# Reshaping a minibinder against a bacterial glutathione S-transferase

The target was a glutathione S-transferase from Pseudomonadota, or possibly one domain of it, and the binder was a helical protein of 81 residues.

Target sequence: MLILYQFERTWGNPNLSHFCCKTETYLRMAGIEYAIKTTLPLFAPKGKLPYIKDGNIKLADSRFIIRHLKNRYKDLDEGLNPAEIALSLAMQRLIEEHLFWATMYTRWQYTDVNWQVNKKAIFDVLPPAIRDVAAVIYRYRIRRQIYGHGMGRHKPEEIFELGMQDIDALSACLGDKKYFLGDQPTTLDASAFGFLINTIACPIESPLKEYGLSKENLGDYIDRIKMQYYPDLQ

Starting binder: MSKELEEEMDALGRIFRKAAEKVEKVLSSSSSSDRRRRRRRRRRRRDDDDDDDDEAEIAAAIDVLEPNLLPLLARLQRRKR

Predicted structure:
Amino acid sequence: MLILYQFERTWGNPNLSHFCCKTETYLRMAGIEYAIKTTLPLFAPKGKLPYIKDGNIKLADSRFIIRHLKNRYKDLDEGLNPAEIALSLAMQRLIEEHLFWATMYTRWQYTDVNWQVNKKAIFDVLPPAIRDVAAVIYRYRIRRQIYGHGMGRHKPEEIFELGMQDIDALSACLGDKKYFLGDQPTTLDASAFGFLINTIACPIESPLKEYGLSKENLGDYIDRIKMQYYPDLQ
Amino acid sequence: MSKELEEEMDALGRIFRKAAEKVEKVLSSSSSSDRRRRRRRRRRRRDDDDDDDDEAEIAAAIDVLEPNLLPLLARLQRRKR
């Protein structure tokens, strides 16, 4: 039995983590049986969630996890032509390496209200005595990561402009299609769902969230994926 | 959770609360508004090293906090298994 290690579910969503949600969504779209265990990043391989155990294999990072799932279980990208594979990769990079950091800014830096929502969701699993110490350490680490990426060096208005451009690209690329590459879900849909639900369907308020909600097709897409692949969360 | 682990966590929280609150205050100020940044920059004009001192102080506080926290988290995770 494959075991997915992730943060505890919250907000009525599969996971507060974009990458945990991507990984679980791939498992569900592929029809792969799995169990969930909750854990802290401190004890995960590479210090990150998600990670999996699959027999003797312990593997972190959603990209390498999905490569393993493709090889051992089911390849959602089977049948894509080279142009579709290229588009999928480019869009995944836009989502995971650019839009992601705008959303991290909204959760960890943008407002005190957002920070308290994010802090409660992540650290309330810890005993009260150490919550504040742990929260401060991770907030500092994440702030340094956002700055190191470059997104955190911009003014808030510039961050939102960049994130809105990413949302525009996603909305236009989806259009009126059921999935990003047609009538069947692919790896791109696992990524897009995991990041969109954690941008526009979570309790972190921002101009980025409001802009994403203005894109009717993205909201419809999130609802369809959640209804079809997460009926247990209804 | 054992009484010993609970007491160690309480001691950590008590000893380091001021340091954690100071870091949180600075982190919140940096992300909250242009007015707070302008007020800190105005203070920096009167004291050339205020922003550099804040960053160094935050880094030093994290260097103290993290090594004391990690062992307790490891023990907590083991007990949850």
């Amino acid at each position: 039995m494959l075991i997915l290690y992730q943060f505890e579910r919250t907000w009525g969503n599969p996971n507060l983590s974009h990458f945990c949600c991507k990984t679980e969504t791939y498992l569900r779209m592929a029809g792969i049986e799995y169990a969930i265990k909750t854990t802290l990043p401190l004890f995960a391989p590479k210090g990150k969630l998600p990670y999996i155990k699959d027999g003797n294999i312990k593997l972190a990072d959603s990209r390498f996890i999905i490569r393993h799932l493709k090889n051992r279980y089911k390849d959602l990208d089977e049948g894509l032509n080279p142009a579709e594979i290229a588009l999928s990769l480019a869009m995944q990079r836009l989502i995971e390496e650019h839009l992601f950091w705008a959303t991290m800014y909204t959760r960890w830096q943008y407002t005190d209200v957002n920070w308290q929502v994010n802090k409660k969701a992540i650290f309330d699993v810890l005993p009260p005595a150490i919550r504040d110490v742990a929260a401060v350490i991770y907030r500092y680490r994440i702030r340094r990561q956002i700055y190191g990426h470059g997104m955190g060096r911009h003014k808030p208005e510039e961050i939102f402009e960049l994130g809105m451009q990413d949302i525009d690209a996603l909305s236009a690329c989806l259009g009126d299609k059921k999935y990003f590459l047609g009538d069947q879900p692919t790896t791109l849909d696992a990524s897009a769902f995991g990041f969109l639900i954690n941008t526009i369907a979570c309790p972190i308020e921002s101009p980025l969230k409001e802009y994403g909600l203005s894109k009717e097709n993205l909201g419809d897409y999130i609802d369809r994926i959640k209804m079809q692949y997460y009926p247990d969360l209804q | 959770m054992s009484k010993e682990l609970e007491e160690e966590m309480d001691a950590l929280g008590r000893i380091f609360r001021k340091a954690a609150e100071k870091v949180e205050k600075v982190l919140s100020s940096s992300s909250s508004s242009d007015r707070r940044r302008r007020r800190r920059r105005r203070r920096r004009r009167r004291d050339d090293d205020d922003d550099d001192d804040d960053e160094a102080e935050i880094a030093a506080a994290i260097d103290v906090l993290e090594p004391n926290l990690l062992p307790l988290l490891a023990r907590l995770q083991r007990r949850k298994r």

The site on the target comprised a helical stretch from Asp132 to Arg144, the preceding loop with Leu126, Pro127 and Ile130, and a separate loop bearing Leu42 and Phe43. The binder met it with its first and third helices.

Every structure and binding outcome here came from computation, with nothing measured in the laboratory. Each trial made one or two swaps in the best design so far, called the parent. Swapped residues always belong to the binder.

## 1. Ser28Ala and Leu73Asn

Ser28, on the first helix, hydrogen-bonded to the target's Arg139, while Leu73, on the third, rested on its Leu42 and Leu126. Predicted binding was weaker, and the parent stayed. The variant could not be placed reliably. Alanine lacks serine's hydroxyl and asparagine is a poor partner for leucines, so either swap could have been responsible.

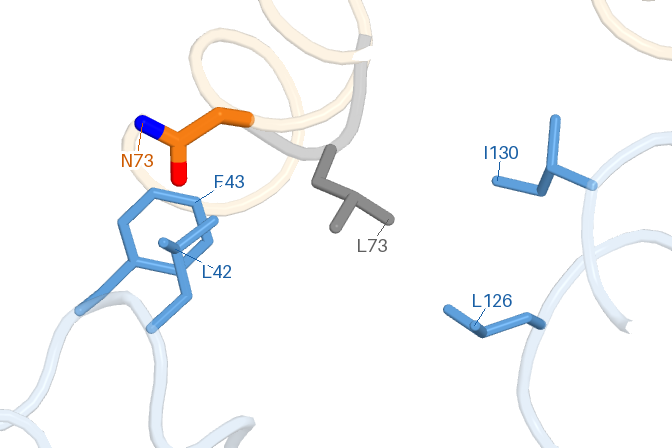
Leu73Asn overlaid on the parent's pose, with the old side chain gray, the new one orange, and target residues Leu42, Phe43, Leu126 and Ile130 blue. The close-ups each come from a single predicted structure, whose polar contacts are dashed; the text counts only contacts that most of the models share.

## 2. Leu73Glu and Ala74Leu

Leu73 lay against the target's Leu42 and Leu126, and its neighbor Ala74 against Phe43. The pair weakened predicted binding and was dropped. No dependable pose emerged. Burying a charge among hydrophobic residues is costly, which makes glutamate the likelier culprit, although it was not tested alone.

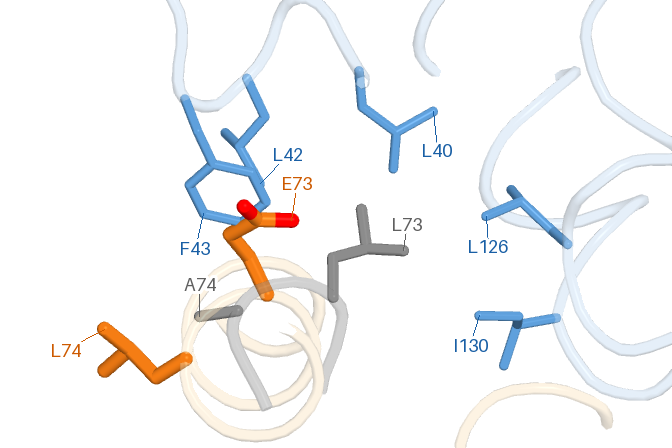
Leu73Glu and Ala74Leu overlaid on the parent's pose, near target Leu42, Phe43 and Leu126.

## 3. Leu12Ala

Leu12, on the first helix, only grazed the target's Ile130. With alanine there, predicted binding was weaker and the pose uncertain, so leucine stayed. Such a faint contact hardly explains the loss; leucine may also have supported the binder's own fold.

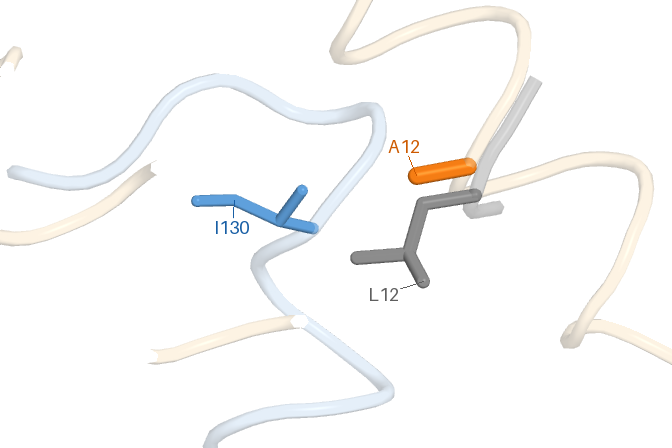
Leu12Ala beside target Ile130.

## 4. Ala59Glu and Leu76Ala

On the third helix, Ala59 brushed the target's Tyr140 and Leu76 covered its Pro127. Weaker predicted binding ruled this variant out. Its placement was unclear, but alanine may have left the proline ring uncovered, or glutamate may have crowded the tyrosine.

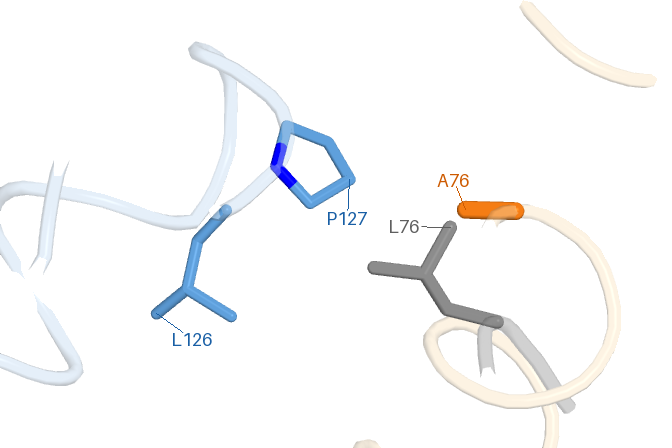
Leu76Ala beside target Leu126 and Pro127.

## 5. Leu27Met

Leu27, late in the first helix, sat against the target's Arg139, Tyr140 and Arg143. Predicted binding was stronger, and the variant became the parent.

Methionine kept those partners and added Val136, probably because its long, flexible chain could follow the surface further. Elsewhere, binder Leu12 reached target Val133 and binder Glu24 hydrogen-bonded to target Gln116. Less favorably, the binder's Met1 left Pro127 and its Glu21 approached the like-charged Asp132.

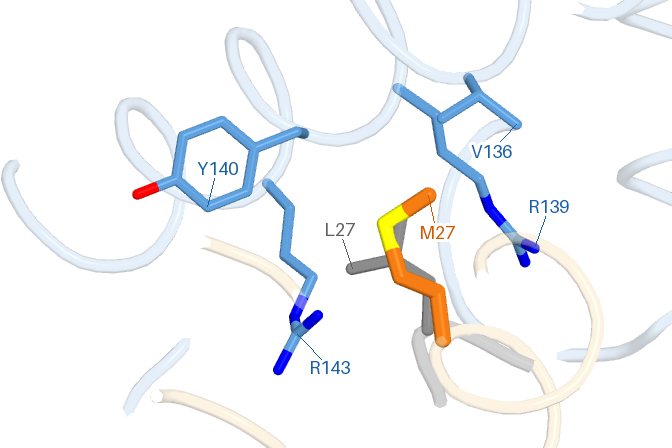
Leu27Met among target Val136, Arg139, Tyr140 and Arg143.

## 6. Ser32Met and Ile58Thr

Ser32, on the second helix, lightly touched the target's Pro156, and Ile58, on the third, leaned on its Tyr140. Predicted binding became much weaker, and both swaps were discarded. No trustworthy pose remained. Threonine may have been too polar beside the aromatic ring, though the bulkier methionine could also have interfered.

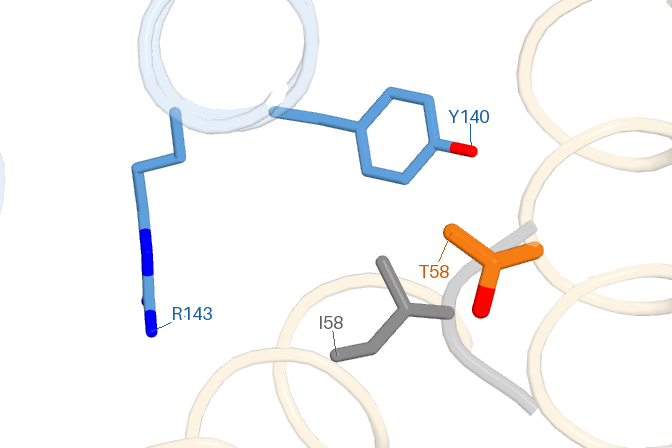
Ile58Thr near target Tyr140 and Arg143.

## 7. Glu55Ala and Leu69Val

Glu55 formed a salt bridge with the target's Arg143. Further along the third helix, Leu69 nestled among the target's Ile130, Val133, Ala134 and Ile137. The result was much weaker predicted binding, so the parent stood. The binding geometry was unresolved. Alanine removed a complementary charge, while valine, shorter and less suited to helices, may have left a central cavity.

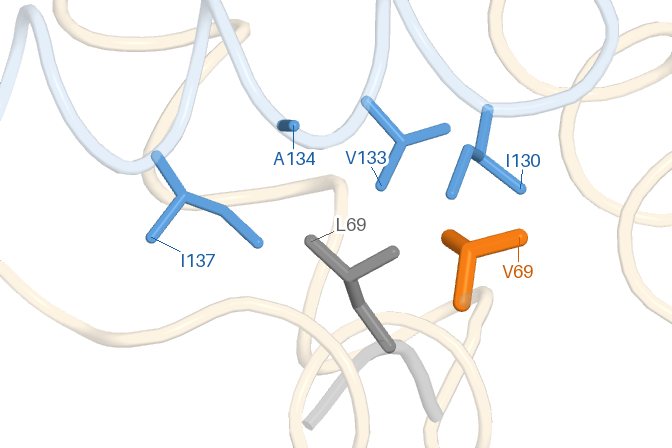
Leu69Val overlaid on the parent's pose, among target Ile130, Val133, Ala134 and Ile137.

## 8. Leu65Phe and Leu73Glu

Leu65, on the third helix, contacted the target's Val133 and Ile137, and Leu73 now lay on its Leu42 and Phe43. Predicted binding was much weaker, with no reliable pose, and neither swap was kept. A rigid ring might have crowded position 65, but this was also another loss involving a polar residue at 73, suggesting that site needed a hydrophobic one.

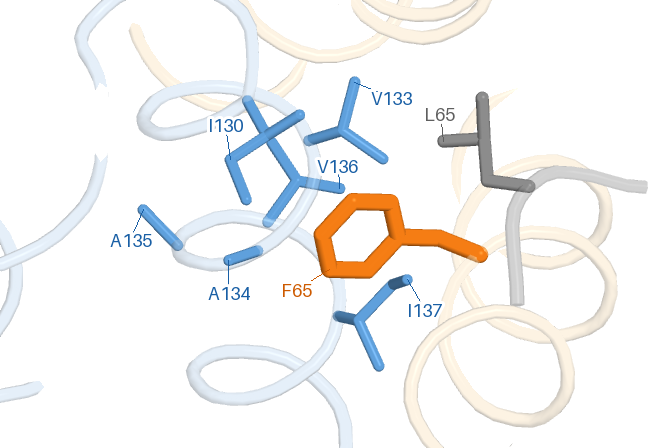
Leu65Phe overlaid on the parent's pose, facing target Val133, Val136 and Ile137.

## 9. Leu76Trp and Gln77His

Near the end of the third helix, Leu76 touched the target's Pro127 and Gln77 its Phe43. Together the swaps strengthened predicted binding and were carried forward.

Tryptophan covered both Leu126 and Pro127, while histidine kept Phe43 and hydrogen-bonded to the target's Thr39. Aromatic rings pack well against proline and phenylalanine, so both may have helped.

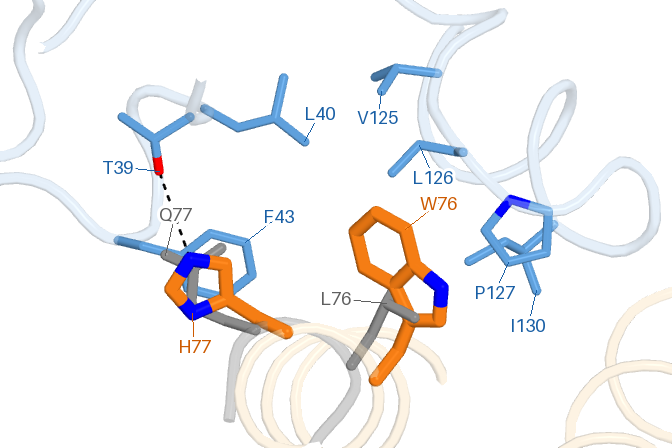
Leu76Trp and Gln77His near target Thr39, Phe43, Leu126 and Pro127.

## 10. Ala20Val and Ala74Phe

Ala20, on the first helix, met the target's Val133, while Ala74 now made only glancing contact with its Phe43. Predicted binding was stronger, giving a new parent.

Valine spanned Asp132, Val133 and Val136, and phenylalanine settled on Leu42 and Phe43. Both plausibly filled space that alanine had left open. The gain came even though binder Glu24 lost its hydrogen bonds to target Trp115 and Gln116, along with its packing on Trp115.

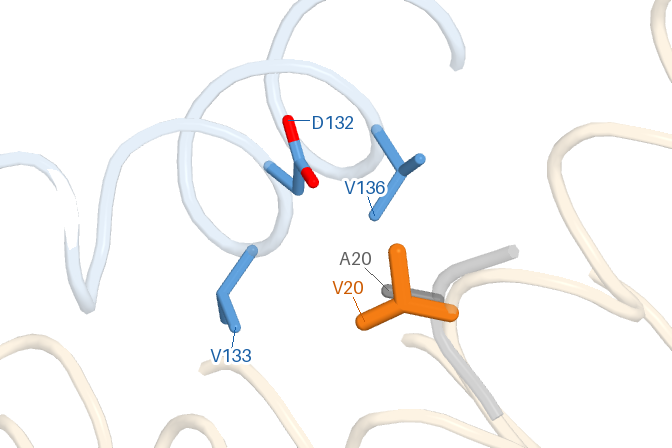
Ala20Val against target Asp132, Val133 and Val136.

## 11. Leu65Met and Lys80Gln

Leu65 bridged the target's Val133 and Ile137, and Lys80, near the binder's C terminus, skimmed its Val125. This pair gave stronger predicted binding and joined the parent.

Methionine retained only Val133, and glutamine had no lasting partner, so the contacts do not explain the gain. Flexibility at 65, or one less positive charge near an arginine-rich site, might have contributed.

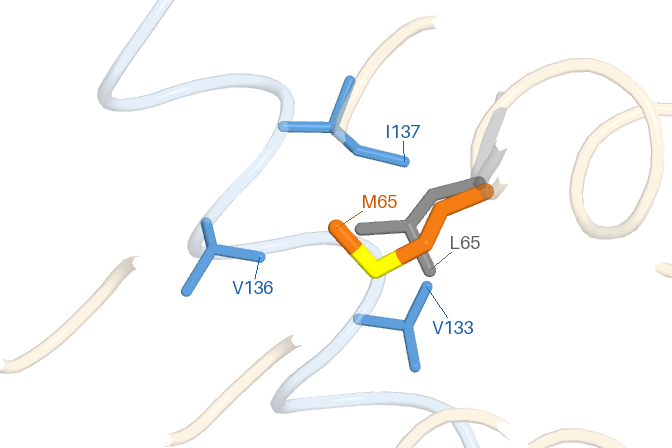
Leu65Met near target Val133, Val136 and Ile137.

## 12. Arg42Asn and Leu70Val

The binder's Arg42, on the second helix, had no consistent target contact, while its Leu70 touched the target's Leu42. Predicted binding was essentially unchanged, and the parent was retained.

Neither new residue engaged the target. Binder Met27 also lost target Arg143, which binder Arg35 approached, bringing like charges together. Position 70 may have been dispensable because the binder's Leu73 and Phe74 also covered Leu42.

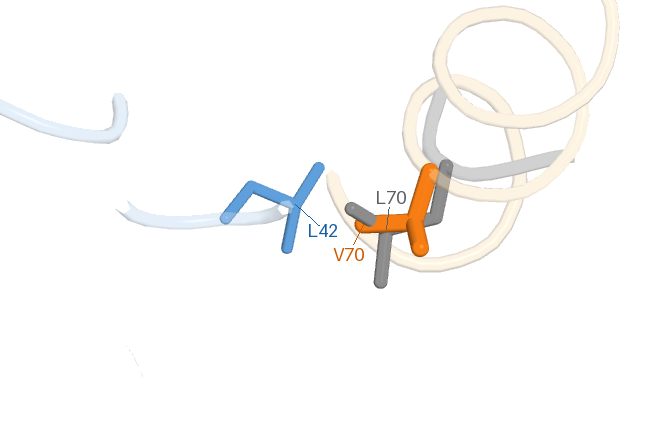
Leu70Val near target Leu42.

## 13. Arg35Gly and Ile58Val

Arg35, on the second helix, made no persistent contact, and Ile58 rested on the target's Tyr140. Predicted binding stayed about level, so the swaps were not adopted.

Glycine had no partner, and valine still reached Tyr140. Valine resembles the earlier threonine in shape but lacks its hydroxyl, hinting that hydrophobicity mattered more than size, though the accompanying swaps differed.

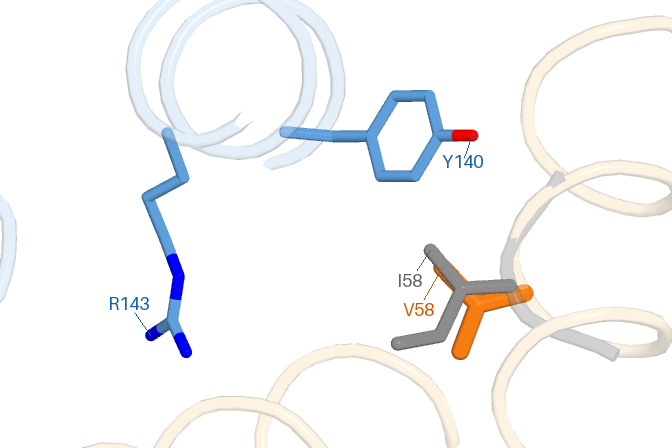
Ile58Val near target Tyr140 and Arg143.

## 14. Met9Gln and Glu24Pro

On the first helix, Met9 lay across the target's Pro127 and Ile130, while Glu24 touched its Val136 and sat near the like-charged Asp132. Predicted binding was much weaker, and the variant was rejected. It had no well-defined pose. Proline probably disrupted the helix, and glutamine may have suited the nonpolar loop poorly.

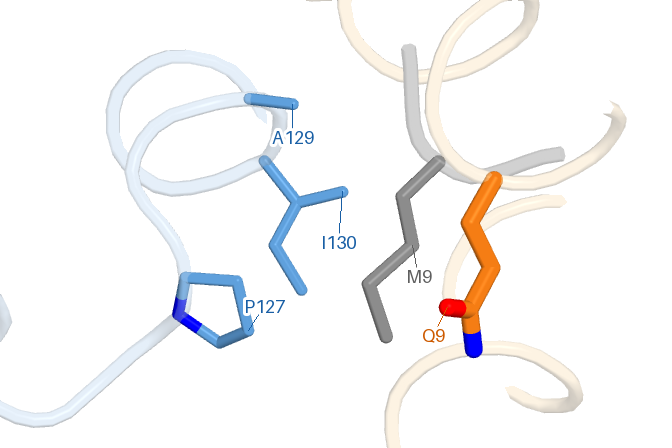
Met9Gln overlaid on the parent's pose, near target Pro127, Ala129 and Ile130.

## 15. Lys18Ala

Lys18, on the first helix, had no regular partner on the target. Predicted binding hardly moved, and lysine stayed. Alanine made no steady contact either, consistent with a position outside the interface.

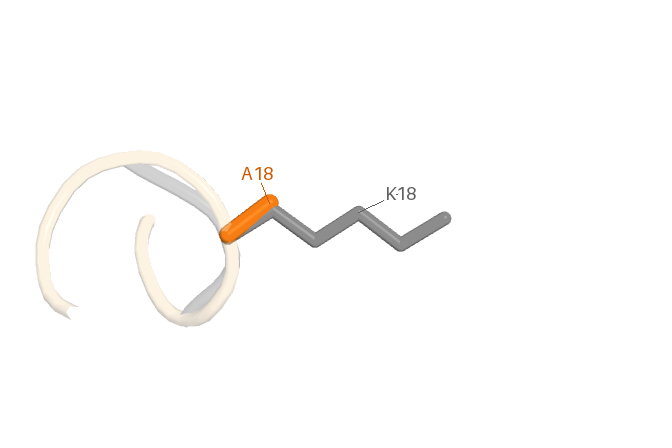
Lys18Ala, with no target residue close enough to be drawn.

## 16. Asp10Glu and Ile62Val

Asp10, on the first helix, just reached the target's Ala129, and Ile62, on the third, sat against its Ile137 and Tyr140. Predicted binding was about the same, leaving the parent in place.

Glutamate packed against Ala129, valine kept both partners, and binder Asp63 gained a salt bridge to target Arg141. These conservative swaps apparently preserved the fit, and the added contacts brought no clear benefit.

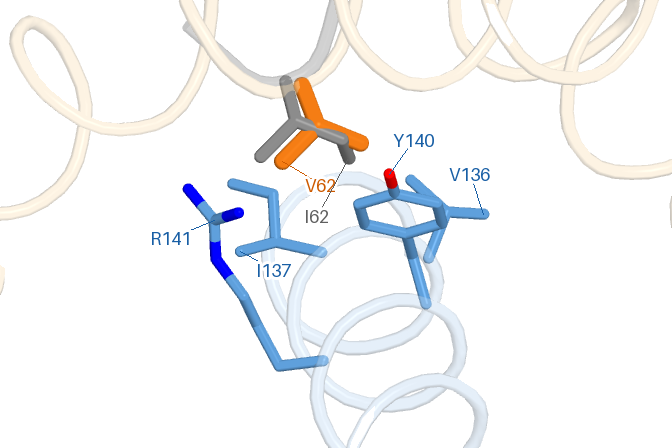
Ile62Val beside target Ile137, Tyr140 and Arg141.

## The best design

The best design came from trial 11 and carried Ala20Val, Leu27Met, Leu65Met, Ala74Phe, Leu76Trp, Gln77His and Lys80Gln. Its predicted binding was far stronger than the start's, with a confidently modelled interface.

Final binder: MSKELEEEMDALGRIFRKAVEKVEKVMSSSSSSDRRRRRRRRRRRRDDDDDDDDEAEIAAAIDVMEPNLLPLLFRWHRRQR

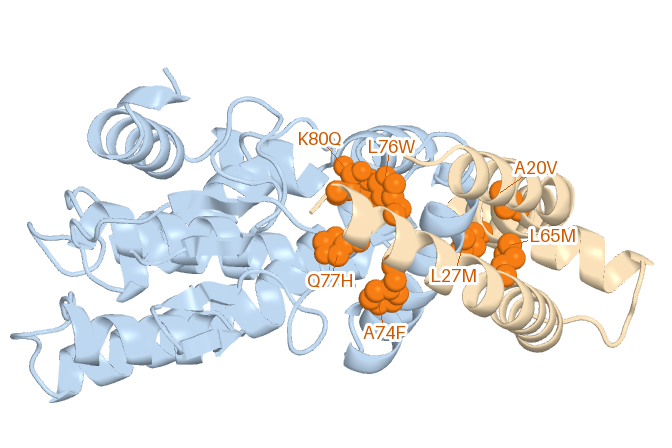
The final complex, with the target pale blue, the binder pale orange, and side chains that differ from the start as orange spheres.

## What this target wants

The predictions favored broad hydrophobic coverage. Against the target's helix, that meant binder Leu12, Val20, Met65 and Leu69 around Val133, flexible Met27 reaching from Val136 to Arg143, and isoleucine or valine at 58 and 62 beside Tyr140. Against the target's loops, it meant Met9 and Trp76 on Pro127, Leu73 and Phe74 on Leu42, and the ring of His77 on Phe43. At the edge, binder Glu55 and Glu66 paired with target Arg144 and Arg141.

The predictions argued against polar residues at 9, 58 and 73, smaller ones at 12, 69 and 76, removing the acid at 55, and proline within the first helix. Of these warnings, only the one at 12 rested on a lone swap. Positions 18, 35, 42 and 70 appeared tolerant of the changes tried.